The target is the killer suppression protein HigA from Burkholderiales.

Target sequence: MPIQLAFQDENLRKVCESTVSAKRKYGGLAGPSLHARLADLKAADSPSDLVDWGLAKFDQASDSQIIIFIDDEYHVRAAANHNPPPGTPGKLDWKQVTRVKILSIERANEN

Starting nanobody sequence: EVQLVESGGGLVQPGGSLRLSCAASGFTFSSSWMSWVRQAPGKGLEWIGRINSDGYTGYNPSLESLVTISRDNSKNTLYLQMNSLRAEDTATYYCARINLAGPLRSLFAFDYWGQGTTVTVSS

Predicted starting complex, target first:
């Protein structure tokens, strides 16, 4: 099953779904890379596959969030979007995650 | 012109270790994402792992305990450390540059490849 994406807000959805909007906001290099990474996520069996292939890492501060790499300048922060969360209380089972909410696109350095 | 040249292959006994090198030229190595891929005789290509420009790595889960990828940006060199080698690790090993705009789980994400270096694990 493809992973279903939701978005924190409409502006975020536009940049994630529109080549023109992504290029305008993030430029001609990061925009296409964003869309390629989101396609990789949608094609995965679960978000843990992206971590296993070095495309993402689990967030250190939250067991329900994942950081998906775009390039040296930007990454995507996303969360499992299930109620109830799969797994046991306090420990998300990422292999069962099929719904992901895109929270933000952040600068990797946050200078 | 982009060049990637692998070295360090050869004959090694089972249980041994080997470090492969990939010398890069013709592009800004320090800002590029790089990958190792191997091909055993008579088999298809197998992705080993990736290293980002900042040093973050990701590995094929079946190989993760056996390999370590590193880079030295001051030498424009990519490395593959292999430990506890087995006969099934006999292969030609390639380094490749990653095109970030392509799907990274696909061989089409690799826009330049080296010629390969051959590792034979045999007693």
């Amino acid at each position: 099953m493809p992973i279903q994406l939701a978005f924190q807000d409409e502006n975020l959805r536009k940049v994630c779904e529109s080549t023109v909007s992504a290029k305008r906001k993030y430029g001609g290099l990061a925009g296409p890379s964003l869309h390629a990474r989101l396609a990789d996520l949608k094609a995965a069996d679960s978000p843990s596959d992206l971590v296993d292939w070095g495309l993402a890492k689990f967030d250190q501060a939250s067991d329900s969030q994942i950081i998906i790499f775009i390039d040296d300048e930007y990454h995507v922060r996303a969360a499992a979007n299930h109620n109830p969360p799969p797994g046991t209380p306090g420990k998300l089972d990422w292999k069962q995650v099929t719904r992901v909410k895109i929270l933000s696109i952040e600068r990797a350095n946050e200078n | 012109e982009v060049q990637l040249v692998e070295s360090g292959g050869g004959l090694v006994q089972p249980g041994g270790s080997l470090r492969l090198s990939c010398a890069a030229s013709g592009f800004t190595f320090s800002s590029s994402w790089m990958s190792w891929v191997r091909q055993a005789p008579g088999k298809g290509l197998e992705w080993i792992g990736r290293i980002n420009s900042d040093g973050y790595t990701g590995y094929n889960p079946s190989l993760e305990s056996l390999v370590t990828i590193s880079r030295d940006n001051s030498k424009n060199t990519l490395y593959l450390q292999m430990n506890s080698l087995r006969a099934e690790d006999t292969a030609t090993y390639y380094c490749a540059r990653i095109n970030l705009a392509g799907p990274l789980r696909s061989l089409f994400a690799f826009d330049y490849w080296g010629q390969g270096t051959t590792v034979t694990v045999s007693s």

All structures and binding outcomes here were predicted by computation, and none was checked by experiment.

The first mutant carried Tyr59Phe in the binder's CDR2, and predicted binding was essentially unaffected. Tyr59 had only grazed target Asp52 and Trp53, which suggested that its hydroxyl contributed little. The mutant could not be placed reliably on the target, so its contacts were unknown, and the starting design was kept.

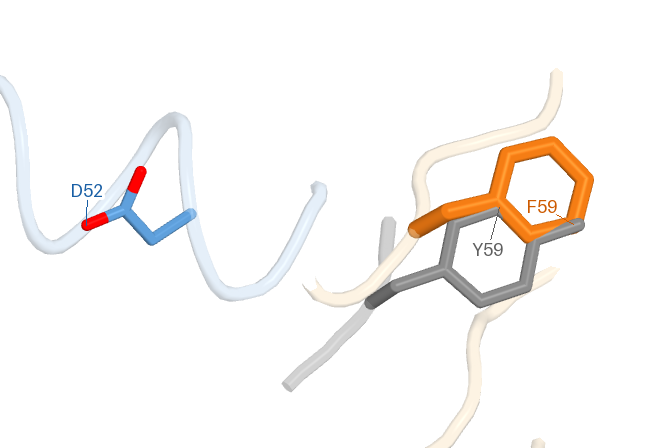
Tyr59Phe, with the old side chain in gray, the new one in orange and target Asp52 in blue. In every panel, a dashed line is a polar contact in that particular model; a bond that most other predictions lack is treated as absent in the text.

Next came Asp54Tyr in CDR2 with Gly102Thr and Pro103Ser in CDR3: a probable large improvement. Asp54 had made no steady contact, whereas Tyr54 lay against target Phe69, Asp71, Asp72 and Ala108 and hydrogen-bonded to the backbone of both aspartates. Removing a negative charge beside this acidic loop plausibly helped. Ser103 formed a hydrogen bond to target Asp40, which proline had only brushed, while Thr102 kept the backbone bond to target Arg37.

Nearby, binder Ser31 gained a hydrogen bond to target Asp72 as binder Trp33 lost its own. No single mutation could be credited, and all three were carried forward in the best design so far.

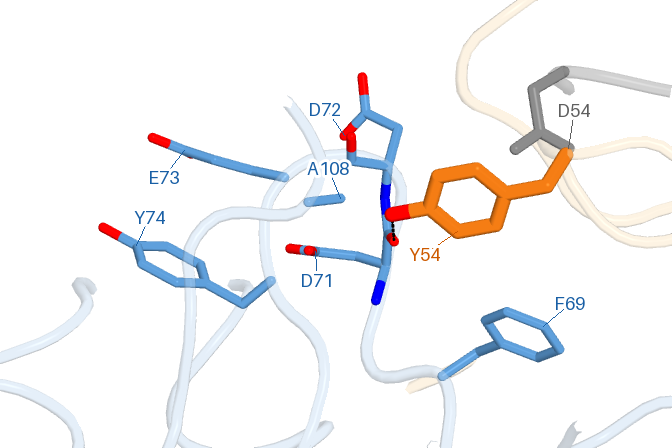
Asp54Tyr beside target Phe69, Asp71, Asp72 and Ala108.

Modeling suggested that with Arg105Leu in CDR3, the binder gained affinity. Arginine had rested against target Asp40, Ala43 and Trp53 without forming a salt bridge, and leucine kept the contacts with the first two. The position seemed to be mainly about packing, which a shorter, less flexible side chain could supply without the cost of shielding a charge from water. Leu105 was kept.

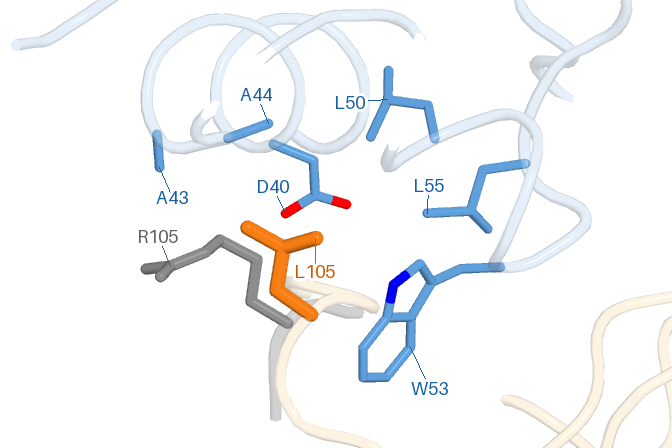
Arg105Leu among target Asp40, Ala43, Trp53 and Leu55.

The prediction for Asn52Val in CDR2 was that binding fell sharply against the best design so far. Both side chains only skimmed target Gly54 and Phe69, but binder Ser31 lost its hydrogen bond to target Asp72, and binder Ser53 lost its packing there. Asn52 may therefore have mattered by holding its neighbors in position.

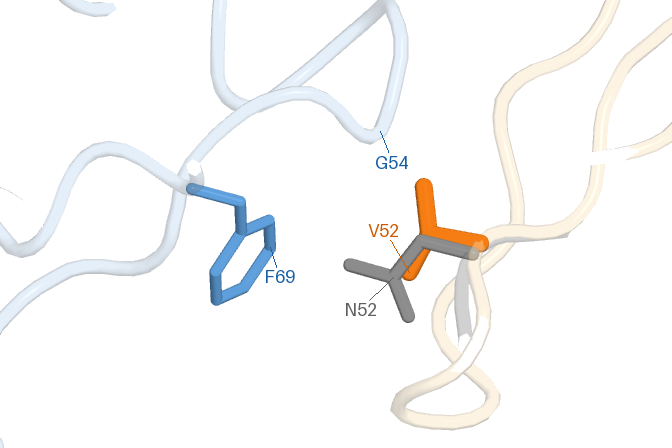
Asn52Val near target Gly54 and Phe69.

With Asn52Ser at the same position, predicted binding suffered, though less severely. Serine had no steady target contact, and packing was lost between binder Ser31 and target Asp72 and between binder Trp33 and target Ile70. Being small and polar was apparently not enough to fill asparagine's supporting role, so Asn52 stayed.

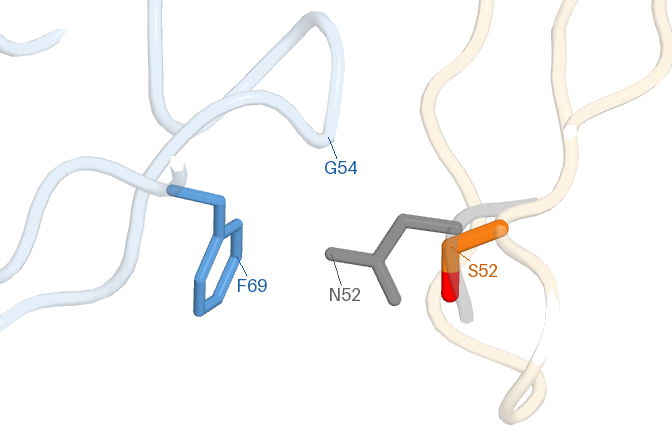
Asn52Ser near target Gly54 and Phe69.

Tyr54Asn, Leu100Phe and Leu105Ile were tried together: a probable impairment. Asn54 held none of tyrosine's contacts around the target's acidic loop. In CDR3, Phe100 kept the backbone bond to target Arg37 but lost the one to Ser33, and Ile105 touched target Trp53 in place of Ala43. The loss at position 54 was a natural suspect, but the effects could not be separated, and none of the three was kept.

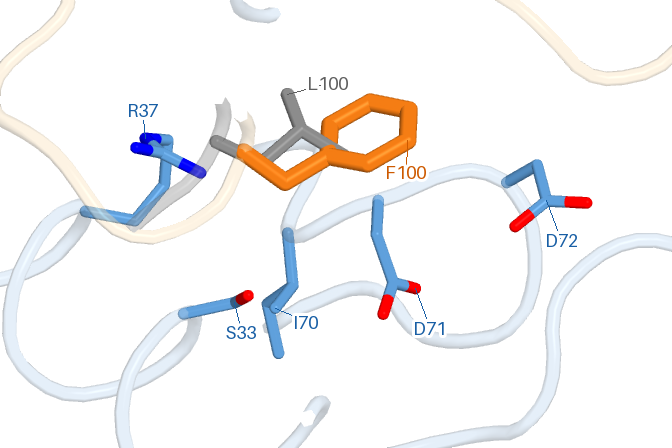
Leu100Phe with target Ser33, Arg37 and Asp71.

After Tyr54His alone, modeling suggested that the binder retained about the same affinity. Histidine kept a hydrogen bond to the backbone of target Asp72 but lacked tyrosine's broad packing. That hinted that the packing was dispensable, and that a ring able to donate a hydrogen bond to this loop could suffice. Tyr54 remained in the best design so far.

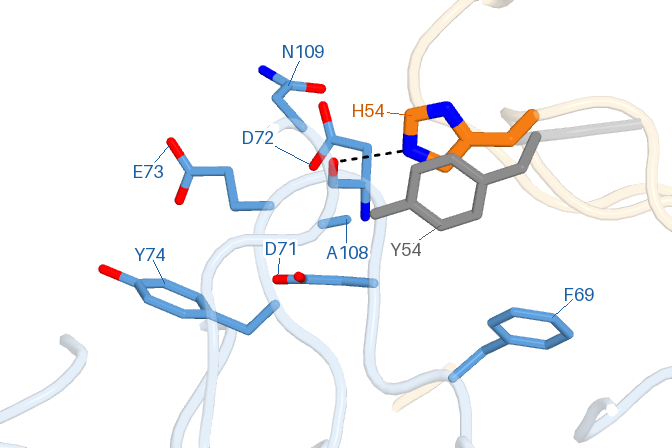
Tyr54His beside target Phe69, Asp71, Asp72 and Ala108.

For Leu104Pro in CDR3, the call was a steep drop in predicted binding. Leucine had nestled against target Arg37 and Leu55 while its backbone hydrogen-bonded to target Asp40. Proline has no amide hydrogen to donate and restricts loop shape, so either could have been responsible. The mutant gave no dependable binding geometry to check, and it was dropped.

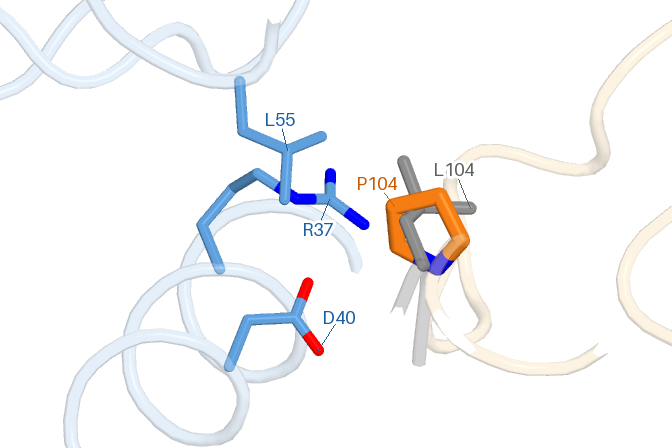
Leu104Pro with target Arg37, Asp40 and Leu55.

As for Leu100Val, predicted binding improved. The backbone bonds to target Ser33 and Arg37 survived, while the side chain switched its packing from target Asp71 to Leu29. A nonpolar partner probably suited an aliphatic side chain better than a carboxylate had. Although binder Leu105 lost contact with target Ala43, Val100 joined the best design so far.

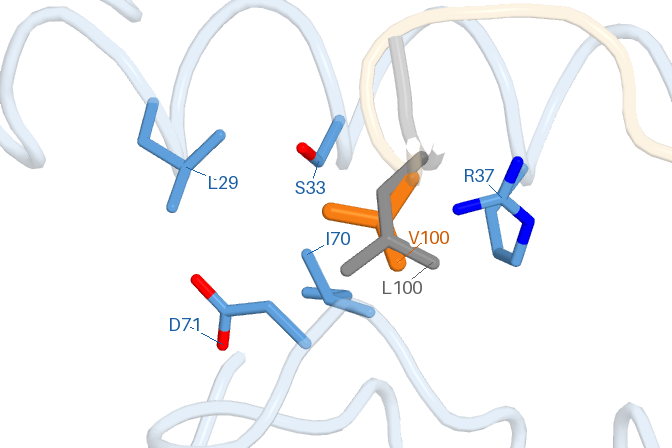
Leu100Val among target Leu29, Ser33, Arg37 and Asp71.

Thr57Tyr in CDR2 was a probable wash. Threonine and tyrosine both made only glancing contact with target Val51, Asp52 and Gly54. The larger ring apparently found nothing more to engage, so Thr57 stayed.

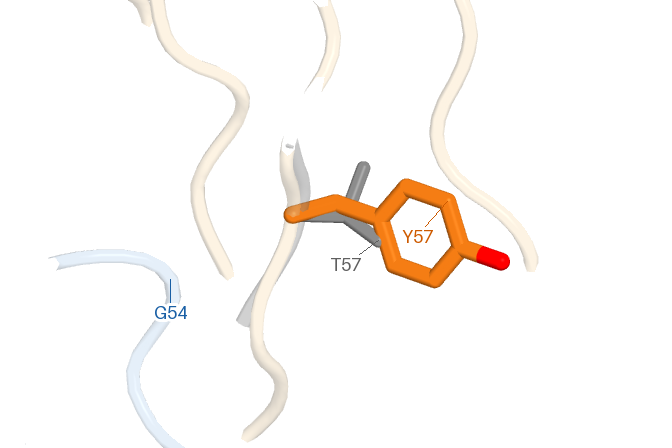
Thr57Tyr near target Gly54.

Modeling indicated that Leu104Phe cost the binder affinity. The backbone bond to target Asp40 persisted, but the ring leaned on target Trp53 and gave up Arg37 and Leu55. Leucine's branched shape seemed to fit that spot in a way that a larger, flat hydrophobe could not, and it was retained.

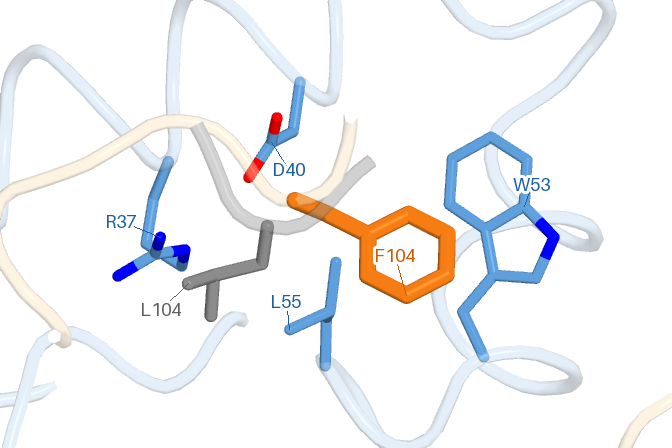
Leu104Phe with target Arg37, Asp40, Trp53 and Leu55.

The call on Gly58Ala in CDR2 was that computed binding went down. Glycine had sat lightly against target Asp52, Trp53 and Gly54. Alanine packed against target Trp53, as binder Trp47 and Leu107 now did, but binder Leu105 lost that contact and binder Arg50 lost target Leu55. Even a methyl group seemed to disturb the existing fit, and the mutation was left out.

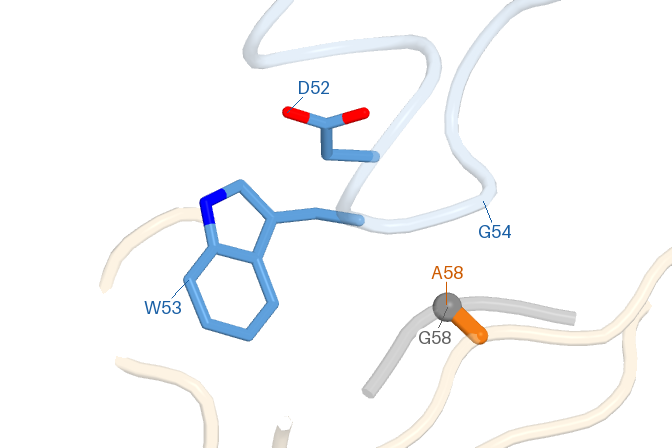
Gly58Ala beside target Asp52, Trp53 and Gly54.

When it came to Gly58Arg, predicted binding suffered badly. Arginine reached target Asp52 and Trp53 and hydrogen-bonded to the aspartate's backbone. However, binder Trp33 lost target Ile70 and Asp71, and binder Arg50 again lost target Leu55. Both replacements suggested that a side chain here bought local contacts at the expense of more useful ones, so Gly58 stayed.

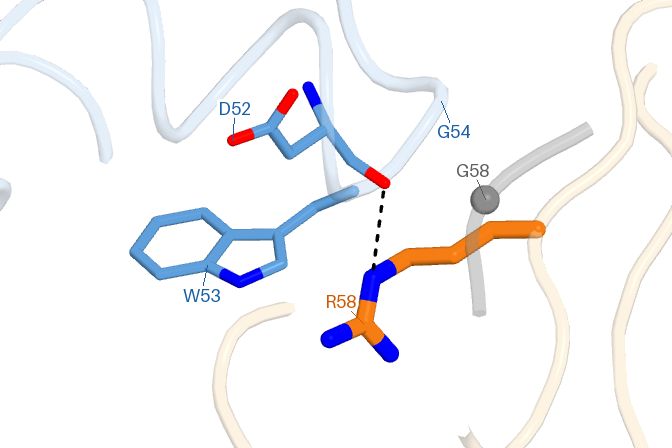
Gly58Arg beside target Asp52, Trp53 and Gly54.

Leu104Pro came up again, now alongside Val100: a probable large impairment. This time the model placed proline against target Arg37 and Leu55, but the backbone bond to target Asp40 was gone, as expected without an amide hydrogen. Binder Arg50 also lost its packing on target Leu55. Together with the phenylalanine result, this implied that position 104 needed both its hydrogen bond and its packing, and leucine was kept.

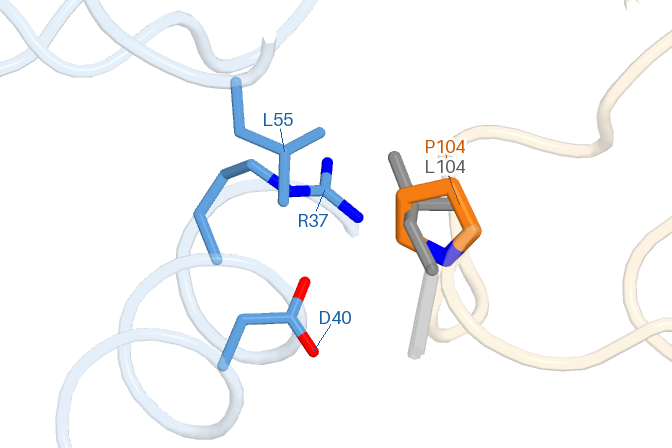
Leu104Pro shown against target Arg37, Asp40 and Leu55.

According to the modeling, the binder lost affinity with Ala101Tyr in CDR3. Alanine had just brushed the target helix at Leu29, Pro32, Ser33 and Ala36. Tyrosine settled onto target Pro32, but binder Val100 lost both its packing on target Leu29 and its backbone bond to Ser33. The added bulk may have levered the loop away from the helix, and Ala101 stayed.

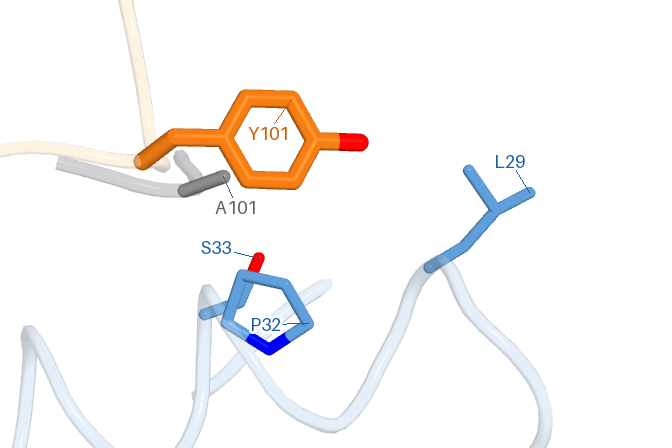
Ala101Tyr near target Leu29, Pro32 and Ser33.

For Trp33Lys in CDR1 combined with Ser103Asn and Leu104Asn in CDR3, predicted binding was far down. Trp33 had covered target Phe69, Ile70 and Asp71, Ser103 had bonded to target Asp40, and Leu104 had lain against target Arg37 and Leu55. Making two hydrophobic residues polar was a plausible cause, but no trustworthy complex emerged and the blame could not be divided. All three mutations were dropped.

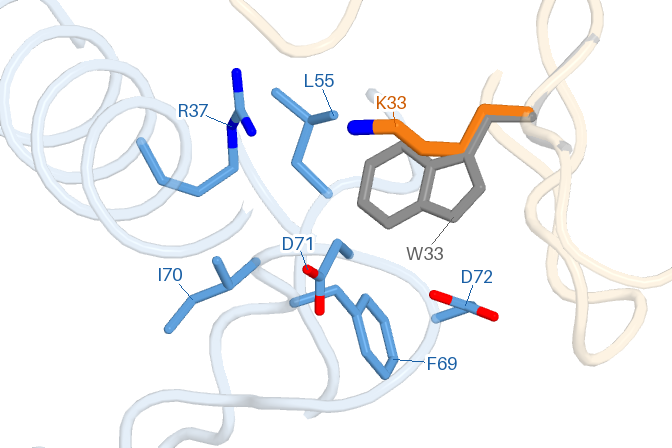
Trp33Lys laid onto the earlier design's pose, with target Phe69, Ile70 and Asp71.

In the case of Leu105Pro, predicted binding weakened. Leucine by now touched target Asp40 and Trp53, and proline held only the latter, while binder Arg50 lost target Leu55. Proline's short reach or constrained backbone may have been the problem, so Leu105 remained.

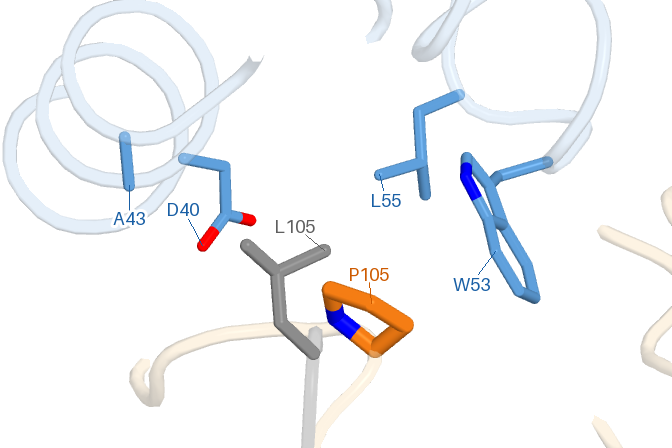
Leu105Pro among target Asp40, Ala43, Trp53 and Leu55.

Tyr56Glu in CDR2 was a probable impairment. Tyrosine had hydrogen-bonded to target Lys57 and packed against both that lysine and target Phe69. Glutamate formed a salt bridge with the lysine and still touched the phenylalanine, but no longer packed along the lysine. The charge pair apparently did not repay the loss of the ring, and Tyr56 stayed.

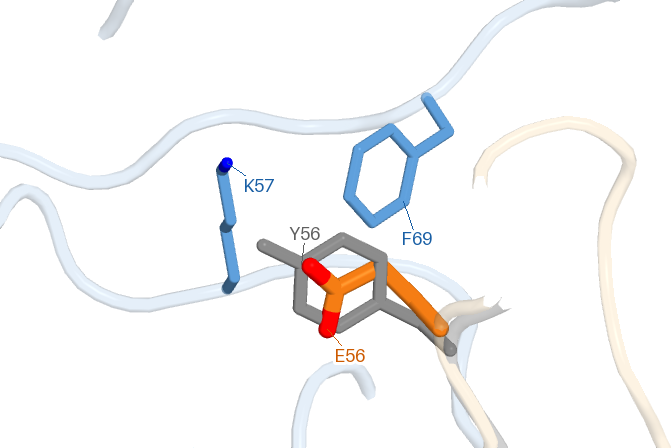
Tyr56Glu beside target Lys57 and Phe69.

The best design overall carried Asp54Tyr, Leu100Val, Gly102Thr, Pro103Ser and Arg105Leu. It was predicted to bind far better than the starting nanobody, with moderate confidence in the modeled interface.

Final sequence: EVQLVESGGGLVQPGGSLRLSCAASGFTFSSSWMSWVRQAPGKGLEWIGRINSYGYTGYNPSLESLVTISRDNSKNTLYLQMNSLRAEDTATYYCARINVATSLLSLFAFDYWGQGTTVTVSS

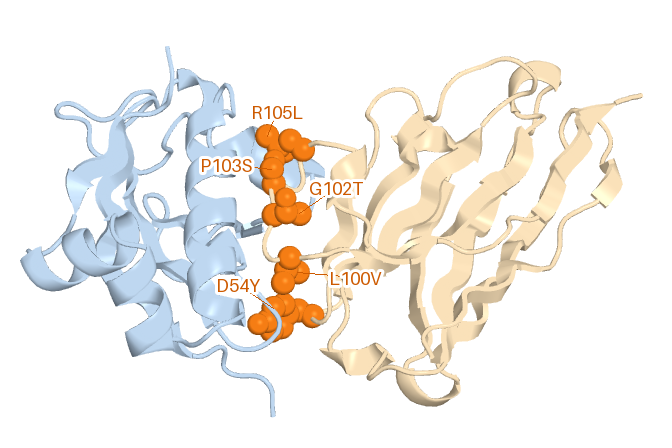
The whole final complex, with the target in pale blue, the binder in pale orange and the side chains that differ from the start as orange spheres.

The predictions favored a binder that engaged two parts of HigA. Around target Lys57, Phe69 and the acidic loop at Asp71 and Asp72, they favored aromatic binder residues: Trp33, Tyr56 and a hydrogen-bonding ring at position 54, where tyrosine and histidine did about equally well. Along the target's helical surface from Leu29 to Asp40, they favored backbone hydrogen bonds from binder positions 100, 102 and 104, with valine at 100 and leucines at 104 and 105 for packing. Binder Ser103 added a hydrogen bond there, although it, Thr102 and Trp33 were never tested alone.

The predictions also favored keeping binder Asn52, Gly58 and Ala101, which hardly touched the target but seemed to let other residues fit. They went against proline at 104 or 105, phenylalanine at 104, added bulk at 58 or 101, and trading the ring at 56 for a salt bridge.